Design review of a minibinder against N-(5'-phosphoribosyl)anthranilate isomerase

The target is N-(5'-phosphoribosyl)anthranilate isomerase from Roseobacteraceae, and the sequence used may be only one domain of it. The site comprises a loop near the N-terminus, a helix rich in alanine, the basic loop that follows it, and a second helical stretch further along the chain.

Target sequence: MEHKTDFHEARSRGHAWQARFFAAMASRRCKVLRCAKQDAERELGYEALHAAVKARRFHLVECGDQYVIICDSNQVRVHH

Starting binder, 77 residues: LEEGIPIAFEVVEEKDLSEDKIEAKVRLEDGTVIDVVIPKKNKIDFDDDDDFEYVYNATVEYKGREVLVVVLKRKKQ

Structure prediction before any mutation:
């Protein structure tokens, strides 16, 4: 059910890095998204990153100094 | 868990509300659709050829907590 009577006015501008990150995850072209761990932690925070990836049923992988997000809900199989 | 988590949305519909504001219907991660009003000055233009021409970004209050809202304008195919 929609909340038609509750308009939500913007309280402040959002964070530009976060907006670009979430736009990348929503892109139809996004199969894999990579970002530096320190960037994601500084600009978003691990807890929010993990929750966002989990909520979309994507996969969050740590590889070296990067987070790798597999933008697909299907099972991941690792061959090597 | 959803405690303190920014929520970003893909826009269901958007329209000009006035010369300085837009109104958008956005879908929350739990499927709920809400109406948000965002100043046009919050627009972020993308320089590259992503799927989106531009976005509006804002923080709005929803059910007593702040929510990050990202209104996405997809490029036509």
């Amino acid at each position: 059910m929609e909340h038609k009577t509750d308009f939500h006015e913007a309280r402040s501008r959002g964070h530009a890095w976060q907006a670009r990150f979430f736009a990348a995850m929503a892109s139809r072209r996004c199969k894999v998204l990579r970002c530096a761990k320190q960037d994601a932690e500084r600009e978003l925070g691990y807890e929010a990153l993990h929750a966002a990836v989990k909520a979309r049923r994507f996969h969050l992988v740590e590889c070296g100094d990067q987070y790798v997000i597999i933008c697909d809900s299907n099972q991941v199989r690792v061959h090597h | 868990l959803e405690e303190g988590i920014p929520i970003a949305f893909e826009v269901v519909e958007e329209k000009d509300l006035s010369e300085d504001k837009i109104e958008a219907k956005v879908r929350l991660e739990d499927g709920t659709v809400i109406d948000v009003v965002i100043p046009k000055k919050n627009k972020i233009d993308f320089d590259d050829d992503d799927d989106f021409e531009y976005v509006y970004n804002a923080t709005v209050e929803y059910k007593g907590r702040e929510v990050l809202v990202v209104v996405l304008k997809r490029k036509k195919q």

Every structure here, like every gain, loss or lack of effect, is estimated by computation rather than measured. Each candidate is built on and compared with the reference, the best design up to that point. The first reference is the starting binder, which cannot be placed reliably on the target.

1. I5P/V36I/D50P is predicted to be tolerated, with binding about unchanged. This candidate does take up a defined position: binder Ile36, in strand 3, rests against target His8, while in the binder's loops Pro50 meets target Arg29 and Pro5 grazes target Ala48. These contacts bring no clear advantage, so the starting binder remains the reference.

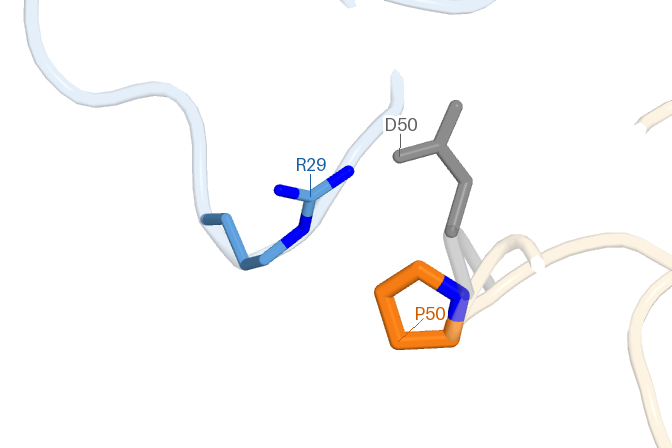
D50P beside target Arg29, with the old binder overlaid on the new pose, the old side chain gray, the new one orange and the target blue. Each close-up shows one of several predicted models, with close polar atoms joined by dashes; some don't hold up in repeat predictions, and the text doesn't count them.

2. D51K is predicted to impair binding and is dropped. It reverses a charge in an acidic binder loop, but neither version has a dependable pose, so contacts cannot explain the result.

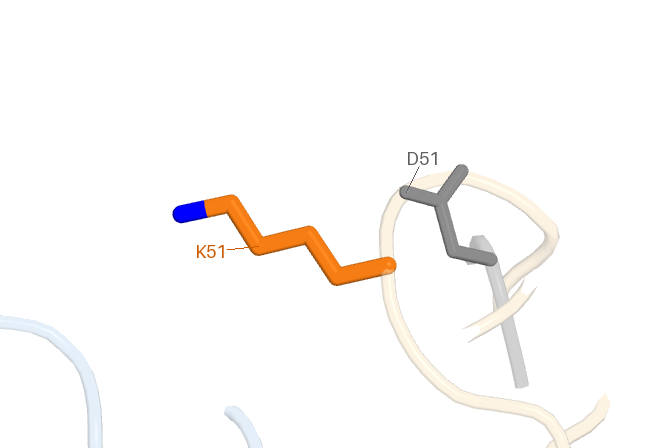
D51K in overlay, with no target residue near enough to draw.

3. A8E/I38M/D45E is predicted to be damaging. The substitutions add a charge to binder strand 1 and lengthen side chains in strands 3 and 4. Placement stays uncertain, leaving the cause open, and none is kept.

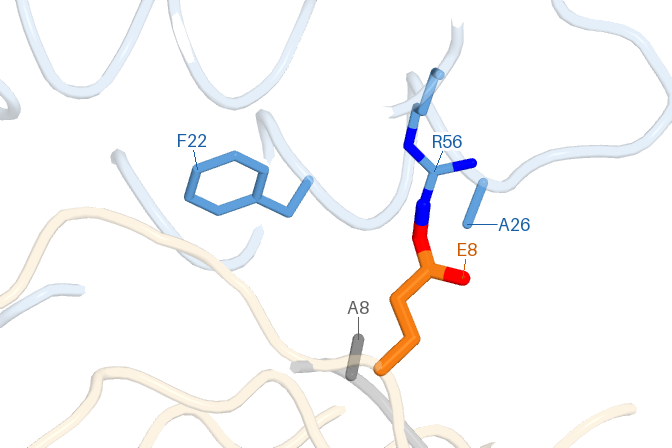
A8E in overlay, with target Phe22, Ala26 and Arg56.

4. F46Y is predicted to be tolerated, with an essentially neutral effect. Adding a hydroxyl to this ring in binder strand 4 does not settle the pose, and the reference stands.

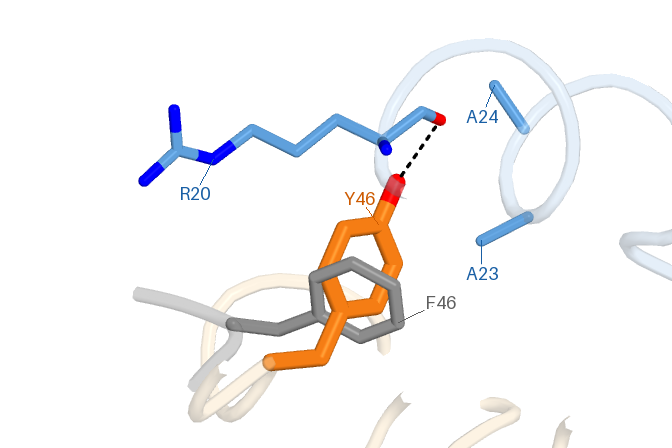
F46Y in overlay, with target Arg20, Ala23 and Ala24.

5. Together, A8Q/K41Y/V60N are predicted to diminish binding. Amides replace nonpolar side chains in binder strands 1 and 5, and a loop lysine becomes aromatic. With no reliable complex to inspect, the decline is unexplained. The set is discarded.

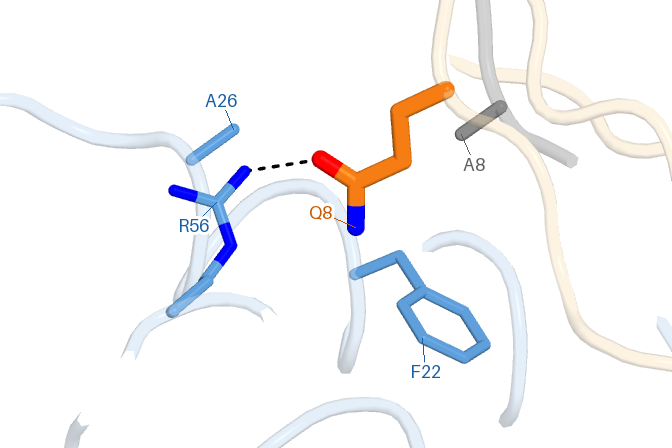
A8Q in overlay, with target Phe22, Ala26 and Arg56.

6. E2P/A8L/F52V is predicted to boost binding greatly. The binder now adopts a defined pose, in which its loop residue Val52 sits against target Ser27 and its Leu8, in strand 1, brushes target Ala26 and Arg56. Binder Pro2, in a loop, makes no lasting contact. Valine may fit beside the end of the target helix more easily than phenylalanine, and leucine may suit that surface better than the polar residues tried at position 8, but no substitution can be credited alone. This candidate becomes the reference.

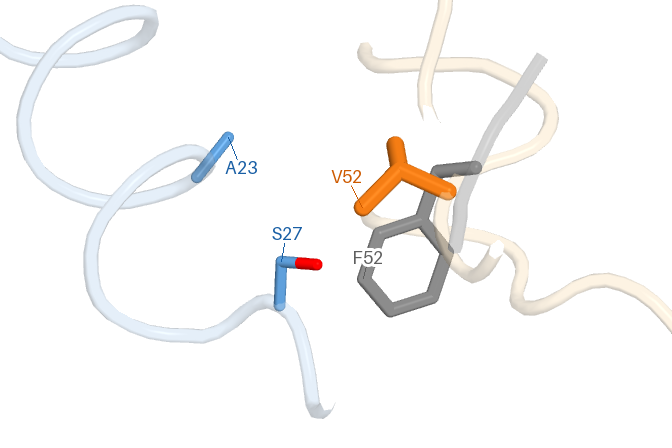
F52V in overlay, with target Ala23 and Ser27.

7. I5A/D50E/R74H is predicted to impair binding. Shortening binder loop residue Ile5 removes its contact with target Ala51. Binder Glu50 forms a salt bridge with target Arg29 but leaves target Met1 and His3. In strand 6, binder His74 still lies against target Arg28 and avoids the arginine's charge repulsion, yet loses the hydrogen bond to the backbone of target Ala26. The pose shifts, and the losses apparently outweigh the better charge pairing. Nothing is carried forward.

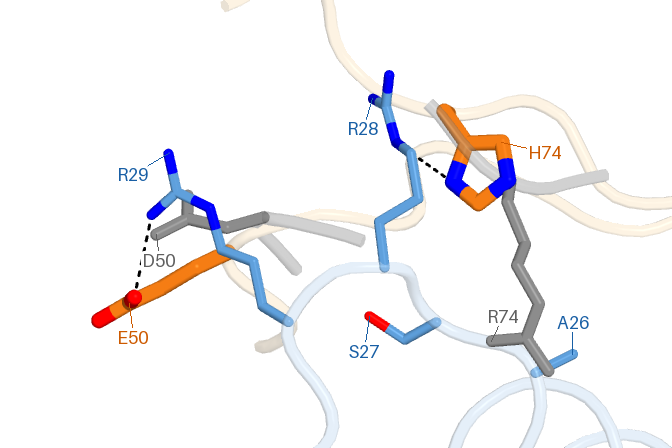
R74H and D50E in overlay, with target Ala26, Ser27, Arg28 and Arg29.

8. On its own, D50P is predicted to be damaging. The proline stays against target Arg29 but gives up target Met1 and His3, and as the binder moves, its Ile44 and Phe46 come away from target Arg20. Removing an acid beside a basic loop, or restricting the backbone, may matter more than in candidate 1 now that the reference has a defined pose. Binder Asp50 stays.

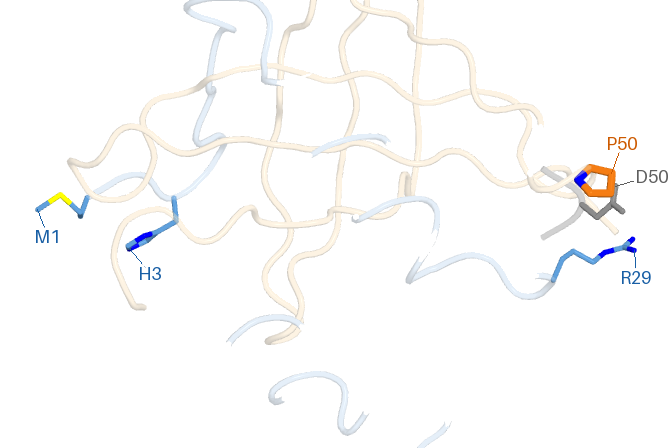
D50P with target Met1, His3 and Arg29.

9. G4L/D49S/N57Y is predicted to diminish binding and is not adopted. In strand 5, binder Tyr57 nestles against target Ala10, His15, Ala16 and Ala19, where asparagine only skimmed the helix. In the loops, binder Ser49 loses the aspartate's hydrogen bond to target Ser27, and binder Leu4 meets target His15, whereas glycine lay near target Leu44 and Ala48. The pose shifts, separating binder Ile5 from target Ala51. This comparison alone cannot apportion the effect.

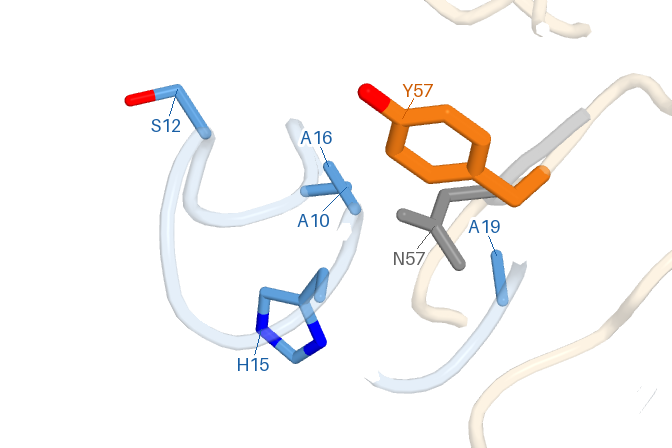
N57Y in overlay, with target Ala10, Ser12, His15, Ala16 and Ala19.

10. D50K/V70A/Q77F is predicted to be severely damaging. The defined pose disappears. Binder Lys50 puts a positive charge where aspartate adjoined target Arg29, and binder Ala70 trims a strand 6 side chain that covered target Ala19. Either could be costly, though a role for the binder's terminal Phe77, where glutamine just reached target Arg28, cannot be excluded. The reference is unchanged.

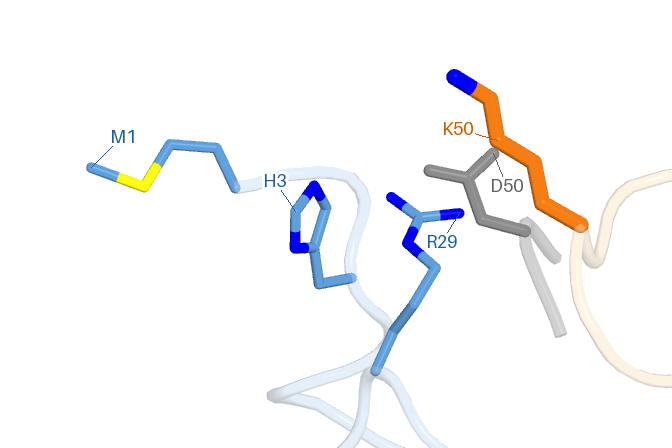
D50K with target Met1, His3 and Arg29.

11. The single substitution P6V is predicted to impair binding. Valine keeps this binder loop's contact with target Phe22, but the pose moves. Binder Ile5 leaves target Ala51 and binder Leu72 leaves target Ala23, while gains include a salt bridge from binder Lys21 to target Glu9. Proline may hold the loop in a useful shape, and it is retained.

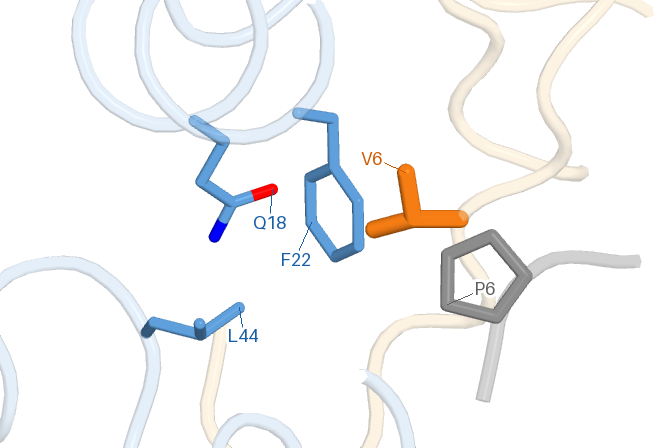
P6V with target Gln18, Phe22 and Leu44.

12. E10Y/D45Y/R74Y is predicted to diminish binding. In strand 1, binder Tyr10 trades a salt bridge with target Arg28 for a hydrogen bond and packing with target Arg56. Binder Tyr45 loses both the salt bridge and the backbone hydrogen bond to target Arg20, while binder Tyr74 preserves the contacts with target Ala26 and Arg28. The binder docks differently, perhaps because its acids helped orient it against the arginines. The set is rejected.

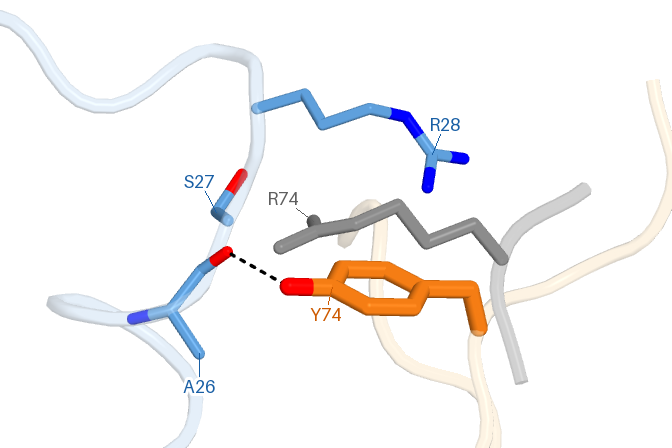
R74Y with target Ala26, Ser27 and Arg28.

13. N57Y alone is predicted to improve binding by a large margin. Where asparagine made only glancing contact, binder Tyr57 lies across target Ala10, His15, Ala16 and Ala19, its ring plausibly filling the space above the small alanines. The pose adjusts, bringing binder Leu8, Phe9 and Glu23 against target Ala26, Phe7 and Lys4 respectively, although binder Ile44 and Asp45 lose some contact with the helix. By inference, the decline in candidate 9 comes from G4L, D49S or both. This candidate becomes the reference.

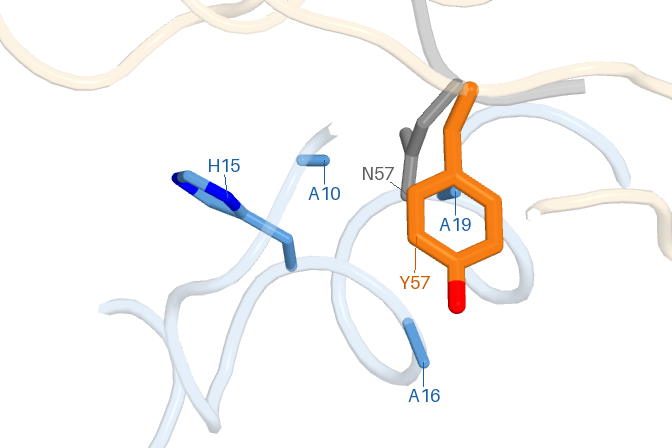
N57Y in overlay, with target Ala10, His15, Ala16 and Ala19.

14. P2W/D35S/K41Y is predicted to impair binding sharply. Binder Asp35, in strand 3, lies against target Lys4 and pairs backbone to backbone with target Thr5. Serine removes a like-charge approach to target Glu2 but loses that pairing, as does binder Val37. Binder Tyr41 forfeits the lysine's salt bridge to target Glu9, and binder Trp2 only grazes target Gln18. A loosened hold on the target's N-terminal loop is the likely cause, and the candidate is dropped.

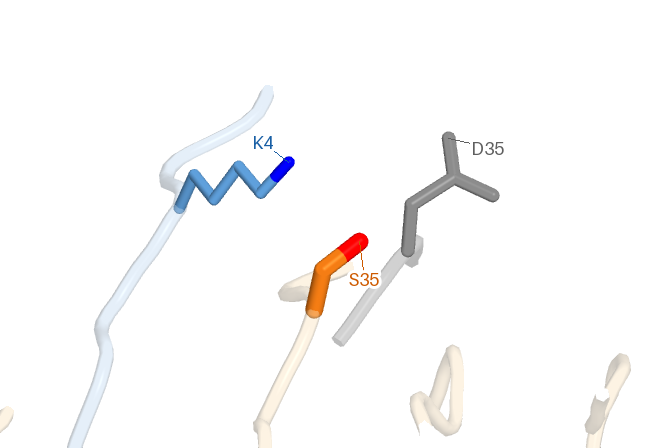
D35S in overlay, with target Lys4.

15. L1G/D49N/T59S is predicted to be damaging. Binder position 1 makes no stable contact either way. Binder Asn49 loses the hydrogen bond to target Ser27, as serine does in candidate 9, suggesting that the carboxylate matters. In the shifted pose, binder Ser59 in strand 5 lacks the threonine's backbone pairing with target His8 and its contact with target Ala10. The reference holds.

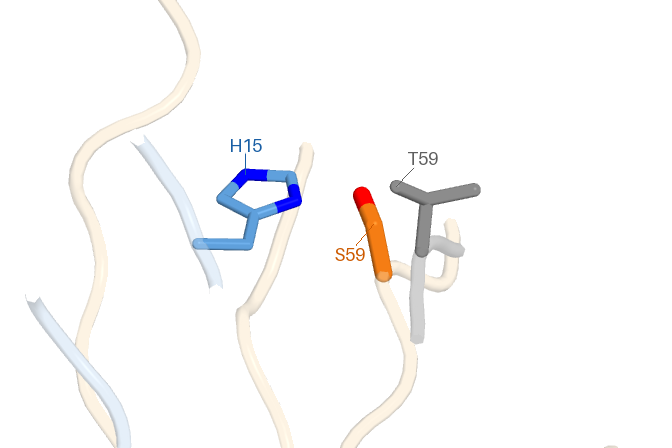
T59S in overlay, with target His15.

16. Applied to the current reference, D50P is predicted to diminish binding. Contact with target Arg29 persists, but binder Asp51 lets go of target Arg28 and binder Val52 of target Ser27, despite gains along binder strand 4. As in candidate 8, proline seems to disturb contacts beyond its own position, and it is not kept.

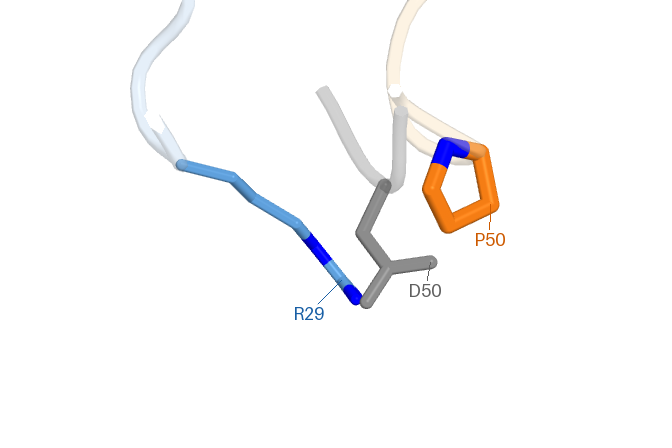
D50P with target Arg29.

17. P2M/G4I/D35N is predicted to impair binding and is set aside. Binder Met2 has no persistent partner, and binder Asn35 loses the contacts with target Lys4 and Thr5. Binder Ile4 meets target His15 as the pose shifts, while binder Ile5 leaves target Ala51 and Ala52. The resemblance to G4L suggests that bulk at position 4 displaces this loop, though neither substitution is tested alone.

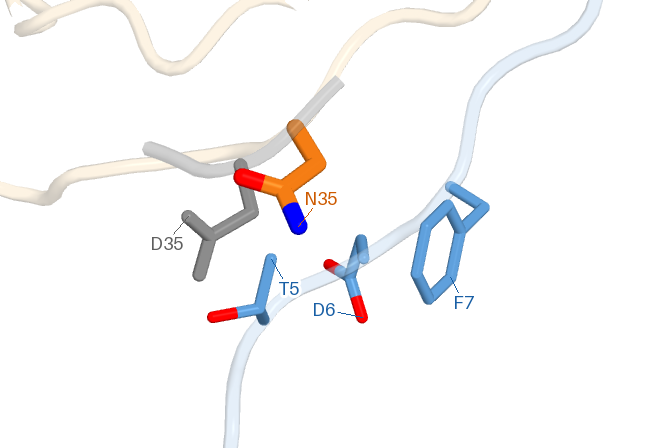
D35N in overlay, with target Thr5, Asp6 and Phe7.

18. K41R/D51Q/V55L is predicted to be highly damaging. Binder Arg41 loses the salt bridge to target Glu9, binder Gln51 the hydrogen bond to the backbone of target Arg28, and binder Leu55, in strand 5, the contact with target Ala23. Each replacement is longer than the original, so side-chain reach may matter, but their shares cannot be separated. None is retained.

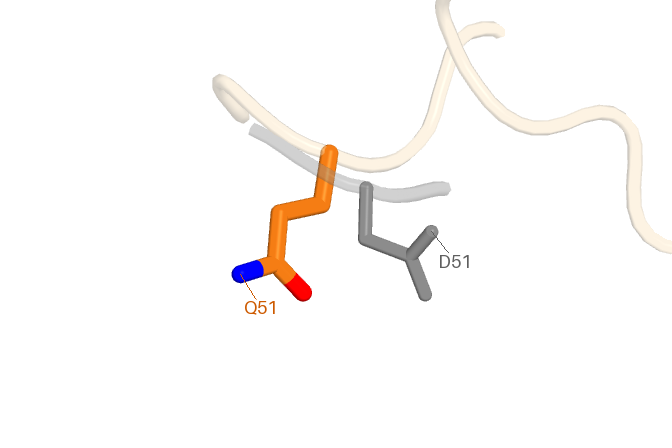
D51Q in overlay, with no target residue near enough to draw.

The best design overall is candidate 13, which carries E2P/A8L/F52V/N57Y. It has a confidently modelled interface and is predicted to bind far better than the starting binder.

Final sequence: LPEGIPILFEVVEEKDLSEDKIEAKVRLEDGTVIDVVIPKKNKIDFDDDDDVEYVYYATVEYKGREVLVVVLKRKKQ

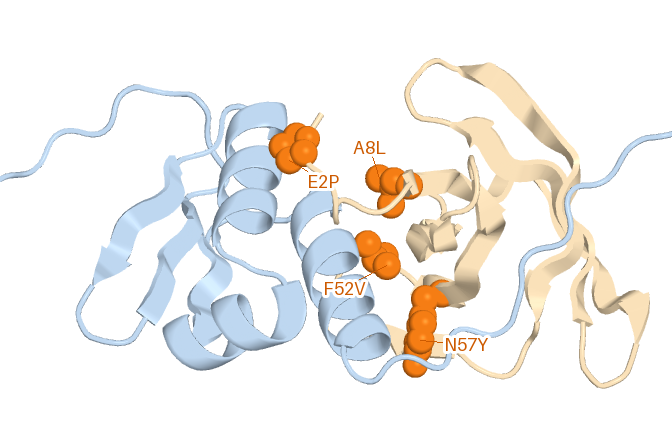
The whole final complex, with the target pale blue, the binder pale orange and the side chains that differ from the start as orange spheres.

The predictions favor a binder that covers the target's alanine-rich helix with nonpolar and aromatic side chains. The clearest evidence is for binder Tyr57, over target Ala10, His15, Ala16 and Ala19. Binder Phe46, Val55 and Val70 extend this surface, as do Leu8 and Val52, which are supported only as a group with Pro2. Binder Pro6 covers target Phe22, and binder Ile5 reaches target Ala51 and Ala52, apparently helped by a small residue at position 4.

Along the target's N-terminal loop, the models favor backbone pairing through binder Asp35, Val37 and Thr59, a hydrophobic pocket around target Phe7, and salt bridges from binder Glu23 to target Lys4 and binder Lys41 to target Glu9. At target Ser27, Arg28 and Arg29, they favor short acidic side chains at binder positions 49 to 51. The single substitutions argue against proline at binder position 50 and valine at 6. Less directly, the combined ones argue against bulk at 4, lysine at 50, longer side chains at 41, 51 and 55, and removal of the aspartates at 35, 45 and 49.